Scientist: This site on a Xenorhabdus toxin-antitoxin protein mixes greasy side chains with charged groups and loop backbone. How does a nanobody cover the first while satisfying the others?

The target is: MTTTRLTVWQVIAAALLKRHFGLNLTDTVLCETGTVAALIARGVRPSEAINELVDKYDLIRLNTQVILRSTPYLDIHDELTVIFDSGLADRLFRQTGQ

The starting nanobody is: QVQLVESGGGLVQAGGSLRLSCAASGSIRGVINMGWYRQAPGKQRELVAAITIIGFIYYGDFVKGRFTISRGNAKNTVYLQMNSLSVEDTAVYYCAARVVTPTYYAQEYWGQGTQVTVSS

Colleague: All the structures and outcomes here come from a model, with nothing measured at the bench. Numbering runs sequentially along each chain, without an antibody scheme.

At the start, the binder's CDR2 lays Ile53, Ile54 and Phe56 across a patch including target Leu23, Thr28, Tyr57 and Leu59, while its Thr52 and Tyr58 meet target Asp27. CDR3 lies along target Ile60, Leu62 and Asn63. Each step is compared with the parent sequence, meaning the best design so far.

Scientist: What does Y104I do in CDR3?

Colleague: It is predicted to be harmful. Binder Tyr104 rests against target Ile60 and Asn63 and shares a backbone hydrogen bond with the latter. With isoleucine, the model cannot place the binder reliably. Isoleucine has the same backbone groups, so the ring's packing may be what holds them in position.

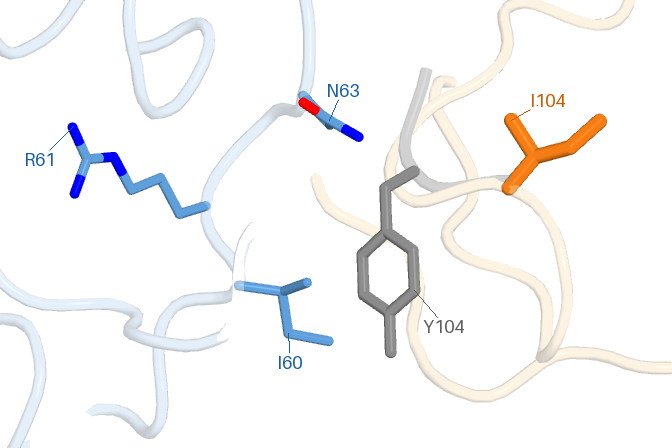
Y104I near target Ile60 and Asn63, with the old side chain gray, the new one orange and target residues blue. In every panel, a dashed line is a polar contact in that particular model; the text counts only contacts that most of the models share.

Scientist: And R98I/A106L, in the same loop?

Colleague: That variant is less likely to bind, by the model. Binder Arg98 sits near the similarly charged target Lys18, and binder Ala106 contacts target Leu62. Removing a repulsion and adding hydrophobic surface sounds attractive, but no dependable complex emerges, and either replacement could be responsible.

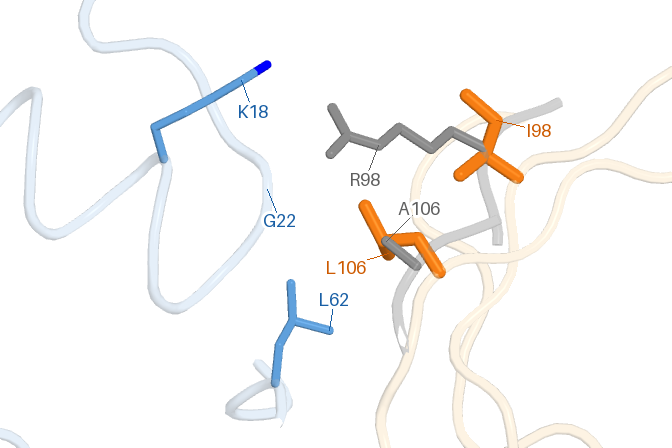
R98I/A106L with target Lys18, Gly22 and Leu62.

Scientist: How about I54F/A106S?

Colleague: The prediction is that it harms binding. Binder Ile54 fits against target Leu23, Thr28 and Tyr57. A ring may crowd that spot, or serine may suit target Leu62 less than alanine does. The variant's placement is too uncertain to tell.

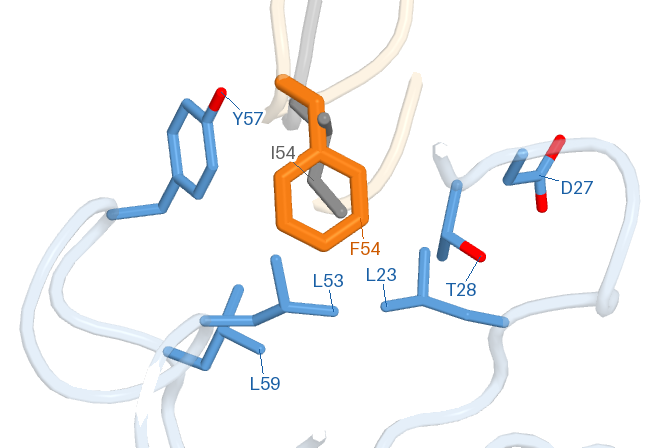
I54F among target Leu23, Thr28 and Tyr57.

Scientist: What happens with I32L in CDR1?

Colleague: It is predicted to be helpful, and it enters the parent sequence. Binder Ile32 only grazes target Phe21, Gly22 and Leu23, whereas leucine settles against the last two. The volume is the same, so moving the branch outward probably improves the fit. Binder Arg98 also gains a hydrogen bond to the target's Gly22 backbone, although binder Phe56 and Tyr58 give up contacts with target Asp27.

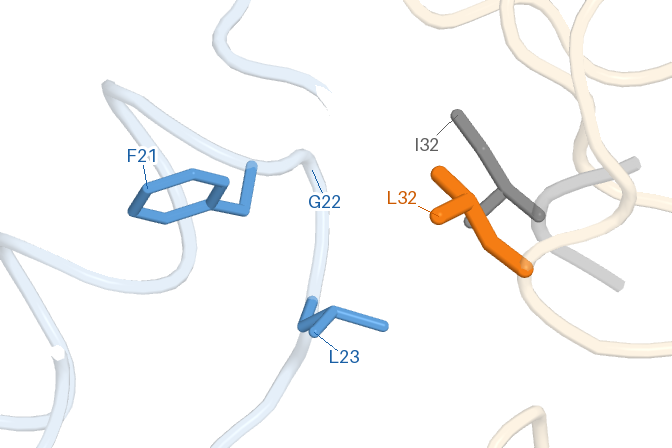
I32L beside target Phe21, Gly22 and Leu23.

Scientist: From that parent, what about I54F/Y104G?

Colleague: Binding becomes far less likely, by the model, which finds no trustworthy arrangement. In the parent, binder Ile54 contacts target Asp27, Thr28 and Tyr57, and binder Tyr104 spans target Ile60, Leu62 and Asn63. Glycine removes that ring and may loosen the loop, but its share of the damage is unknown.

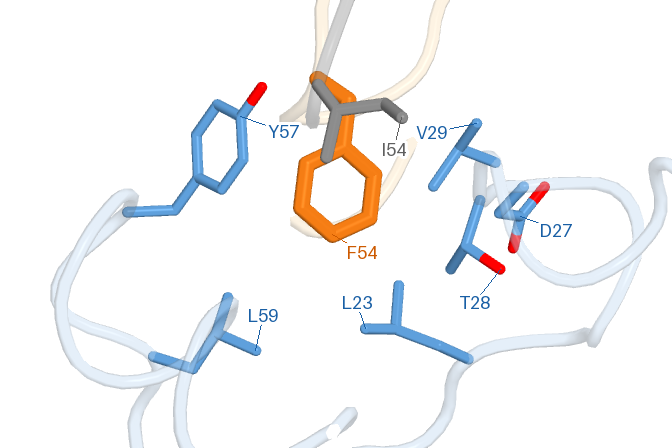
I54F with target Asp27, Thr28 and Tyr57.

Scientist: And L32R/F56D?

Colleague: This step is predicted to be very harmful. Binder Leu32 covers target Gly22 and Leu23, and binder Phe56 covers target Thr28 and Val29. The variant has no settled position, plausibly because burying charges on these uncharged surfaces costs them their water with little in return.

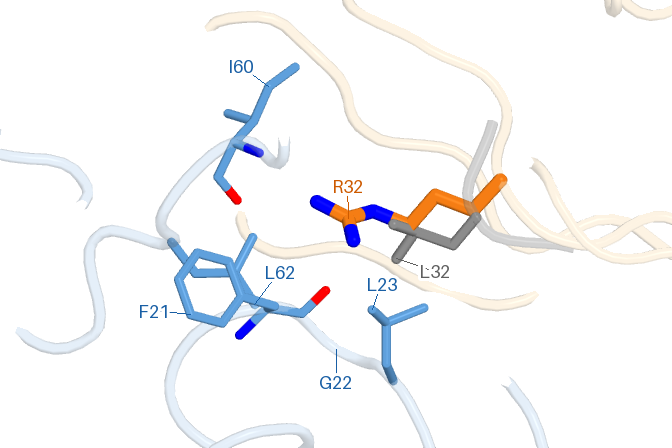
L32R, overlaid on the parent pose, near target Gly22 and Leu23.

Scientist: What comes of R98Q/Y104I?

Colleague: The model makes it much less likely to bind and leaves its geometry unresolved. Despite nearby target Lys18, binder Arg98 now has a salt bridge to target Asp27 as well as its backbone bond. Neutral glutamine cannot form that bridge, and the binder again loses the ring over target Ile60.

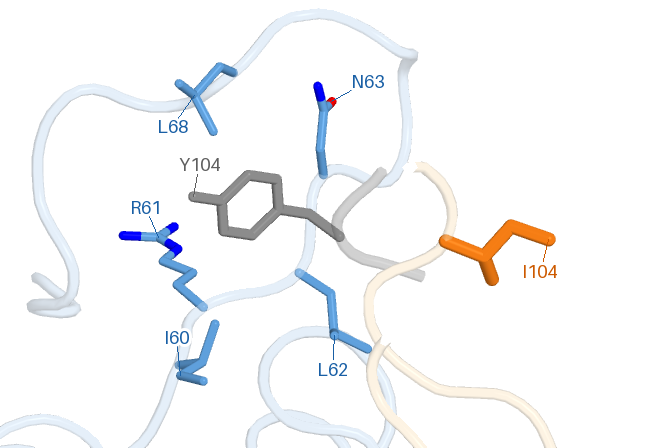
Y104I, overlaid on the parent pose, along target Ile60, Leu62 and Asn63.

Scientist: How does F56W/Y104R fare?

Colleague: It is predicted to do great harm, and no reliable complex results. Tryptophan may be too large for the binder's Phe56 spot on target Thr28 and Val29. Arginine, meanwhile, brings a flexible charged chain to the hydrophobic target Ile60 and Leu62.

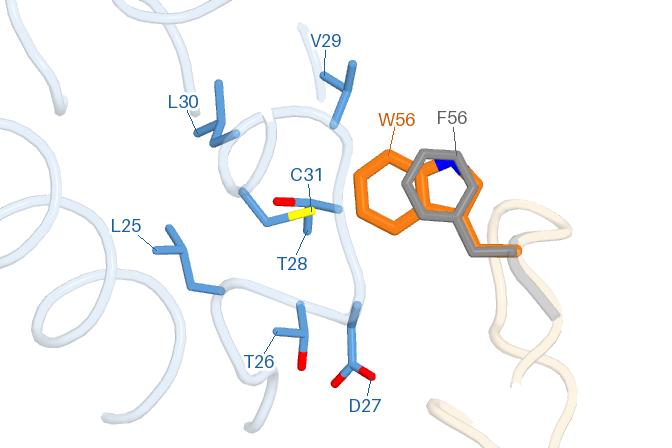
F56W, overlaid on the parent pose, by target Thr28 and Val29.

Scientist: And L32F/Y58L?

Colleague: It is far less likely to bind, by the model. Binder Tyr58 leans on target Thr26 and hydrogen-bonds to its backbone, a bond that leucine's side chain cannot make. Phenylalanine may also crowd target Gly22 and Leu23, though the new contacts cannot be established.

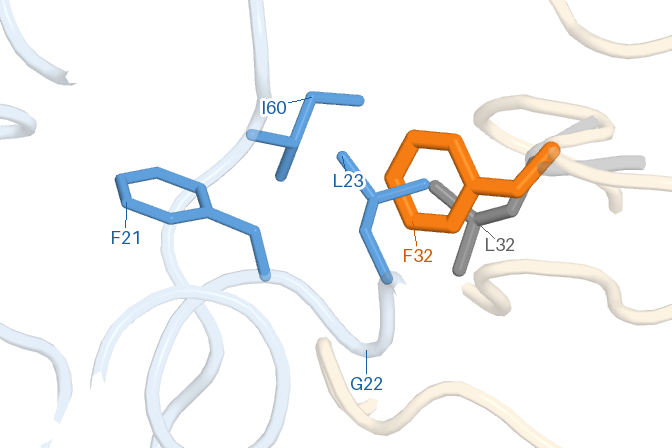
L32F, overlaid on the parent pose, facing target Gly22 and Leu23.

Scientist: What about I53T/T103A?

Colleague: The pair is predicted to be strongly harmful, leaving the binder's placement in doubt. Binder Ile53 nestles against target Leu23 and Leu59, while Thr103 in CDR3 only brushes target Asn63. A smaller, polar residue against the leucines is the likelier cause, but this step does not separate the replacements.

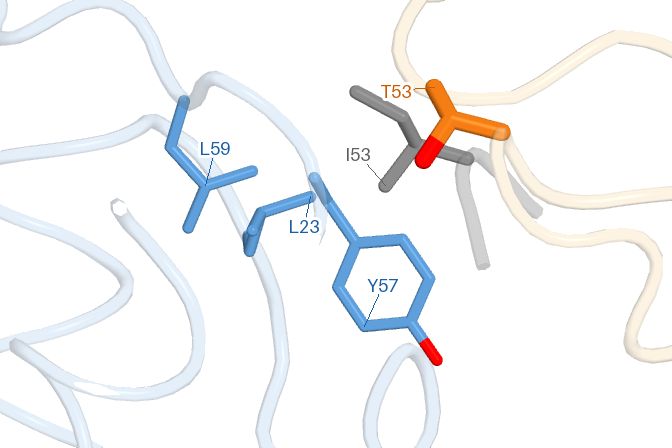
I53T, overlaid on the parent pose, with target Leu23, Tyr57 and Leu59.

Scientist: What does G30Q/T103G do?

Colleague: The result is more likely to bind, by the model, and becomes the parent sequence. Gly30 in CDR1 hardly reaches target Ile60. Glutamine lies against it and hydrogen-bonds to the backbone of target Asp58 and Ile60. Binder position 103 stays peripheral, now skimming target Gln65, and binder Val100 loses contact with target Ile60. The amide's new bonds could explain the gain, though the glycine may contribute.

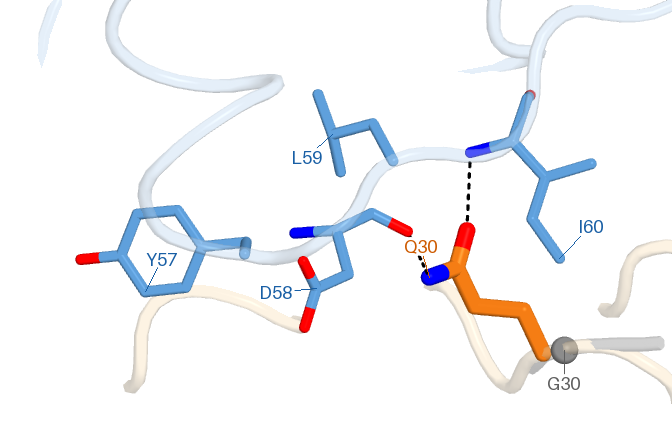
G30Q beside target Asp58, Leu59 and Ile60.

Scientist: And Q30K/R98G?

Colleague: That is predicted to be very harmful, with no convincing docked structure. Lysine can donate hydrogen bonds but cannot accept them, so it may not reproduce glutamine's pairing with the target backbone. Removing binder Arg98 takes a like charge away from target Lys18, but may also loosen CDR3.

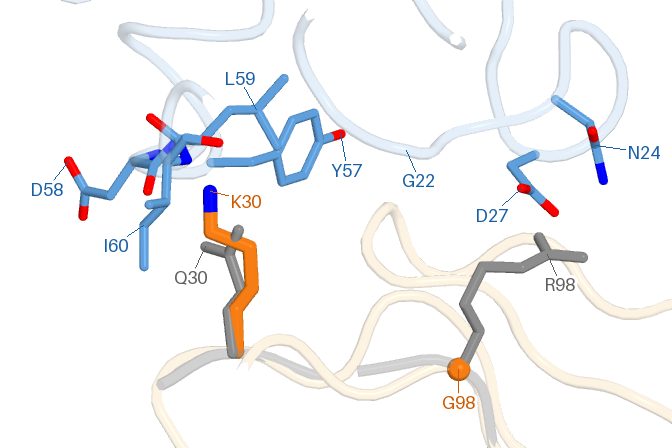
Q30K/R98G, overlaid on the parent pose, with target Gly22, Asp27, Asp58 and Ile60.

Scientist: How about A106M alone?

Colleague: By the model, it makes binding less likely. Binder Ala106 has only glancing contact with target Gly22 and Leu62, and methionine presses against the glycine. Binder Tyr58 gains a hydrogen bond to the backbone of target Asp27, while Asn33 in CDR1 loses its bond to that residue. The extra bulk may shift the interface unfavorably.

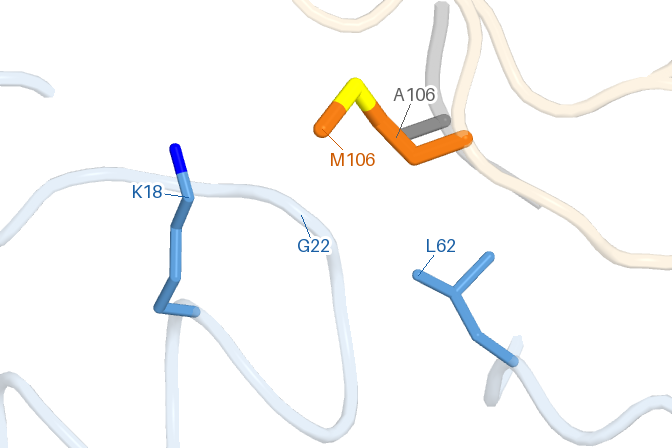
A106M near target Lys18, Gly22 and Leu62.

Scientist: What happens with R29W/R98G?

Colleague: It is predicted to be highly harmful. At CDR1 position 29, either residue scarcely meets target Ile60. Binder Gly98 makes no lasting contact, while binder Val100 and Ala106 gain packing against target Ile60 and Leu62, respectively. These contacts do not explain the loss, although Arg98's polar bonds in related designs suggest a useful role.

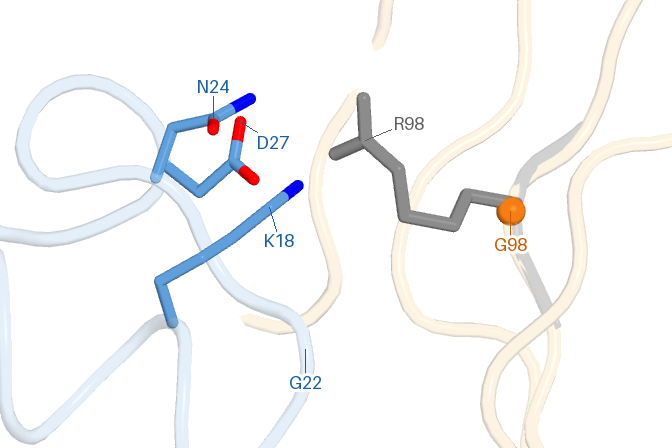
R98G with target Lys18, Gly22 and Asp27.

Scientist: And L32W?

Colleague: The binder is much less likely to bind, by the model, and cannot be positioned with confidence. Here the replacement stands alone, which suggests that leucine's space against target Gly22 and Leu23 cannot take a broad, rigid indole.

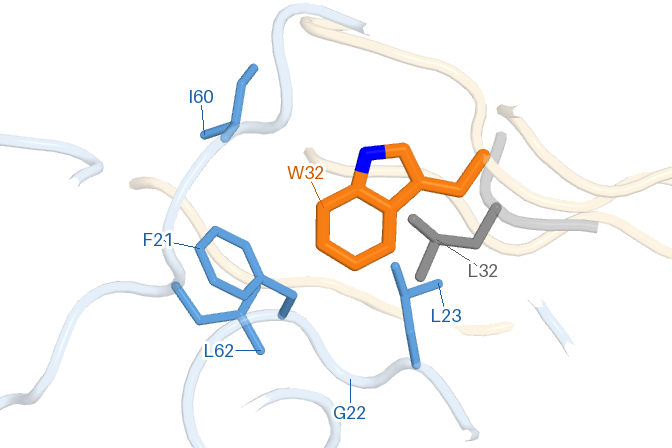
L32W, overlaid on the parent pose, by target Phe21, Gly22 and Leu23.

Scientist: What about T52S/Y58H in CDR2?

Colleague: The pair is predicted to be helpful, and both join the parent sequence. Like threonine, binder Ser52 contacts target Asp27 and hydrogen-bonds to its backbone. Binder His58 likewise keeps tyrosine's packing and backbone bond at target Thr26. Smaller side chains do the same jobs, so the contacts show neither why this helps nor which replacement matters.

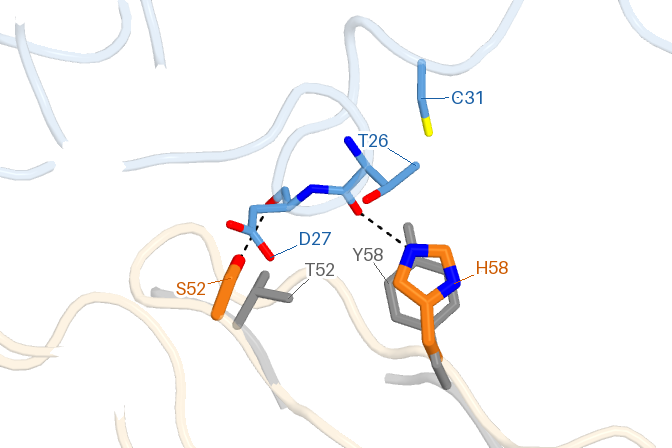
T52S/Y58H beside target Thr26, Asp27 and Cys31.

Scientist: How does L32Y/N33R fare?

Colleague: Severe harm is predicted, and the bound arrangement is unclear. Tyrosine brings another ring to target Gly22 and Leu23. Binder Asn33 already hydrogen-bonds to target Asp27, so arginine may be too long for that gap despite its complementary charge.

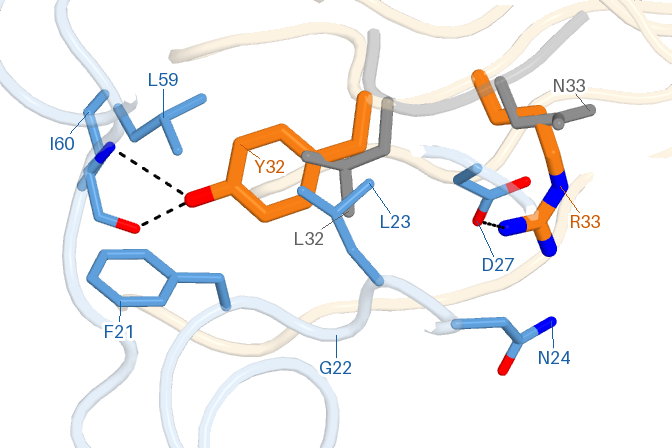
L32Y/N33R with target Gly22, Leu23 and Asp27.

Scientist: And S52K?

Colleague: It is far less likely to bind, by the model. Lysine stays against target Asp27 and forms a salt bridge, but serine's bond to the backbone disappears. Binder Asn33 also loses its bond to that aspartate, and binder Phe56 loses contact with target Asp27 and Cys31. The charge pair apparently cannot repay the disruption around it.

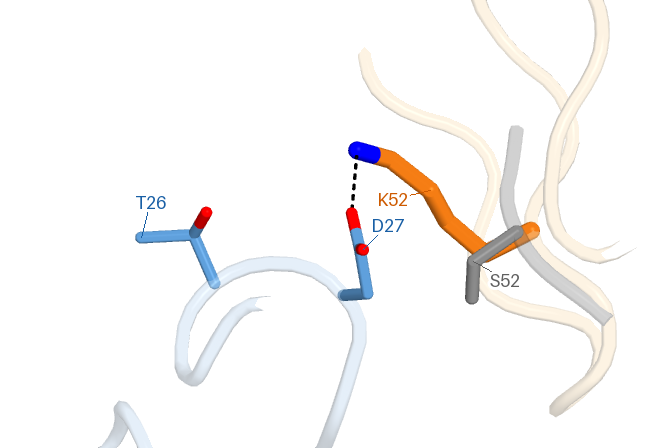
S52K near target Thr26 and Asp27.

Scientist: What does S52I do?

Colleague: It is predicted to be very harmful. Isoleucine still touches target Asp27 but has no hydroxyl for the backbone bond. Binder Asn33 again loses its bond, and binder Phe56 parts from target Cys31 and Glu32. Taken with lysine, this suggests that the position needs a small hydroxyl side chain.

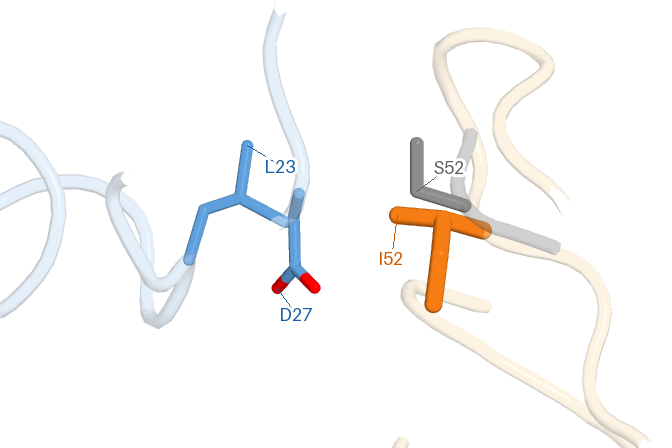
S52I near target Leu23 and Asp27.

Scientist: Which design ranks highest overall?

Colleague: The one carrying G30Q/I32L/T52S/Y58H/T103G. By the model it is far more likely to bind than the start, and its interface is confidently predicted.

Its sequence is: QVQLVESGGGLVQAGGSLRLSCAASGSIRQVLNMGWYRQAPGKQRELVAAISIIGFIHYGDFVKGRFTISRGNAKNTVYLQMNSLSVEDTAVYYCAARVVTPGYYAQEYWGQGTQVTVSS

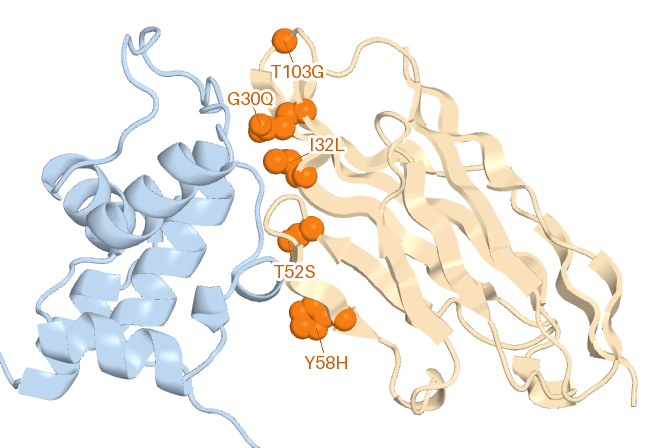
The final complex, with the target pale blue, the binder pale orange and side chains that differ from the start as orange spheres.

Scientist: So what does this target want from a binder?

Colleague: The predictions favor polar side chains that reach its backbone: binder Gln30 to target Asp58 and Ile60, binder Ser52 to target Asp27, and binder His58 or Tyr58 to target Thr26. Binder Asn33 and Arg98 complete the network around that aspartate.

They also favor closely fitted hydrophobic contacts. The binder's aliphatic Leu32, Ile53 and Ile54 cover the patch around target Leu23, Tyr57 and Leu59. Its aromatic Phe56 lies along the target stretch from Asp27 to Glu32, and its Tyr104 covers target Ile60 while pairing backbones with target Asn63.

They disfavor tryptophan at binder position 32, lysine or isoleucine at 52, isoleucine at 104 and methionine at 106. Paired replacements also caution, less directly, against removing Arg98 or putting polar groups into the hydrophobic contacts. An added contact or salt bridge is not expected to help if it costs the hydrogen bonds around target Asp27.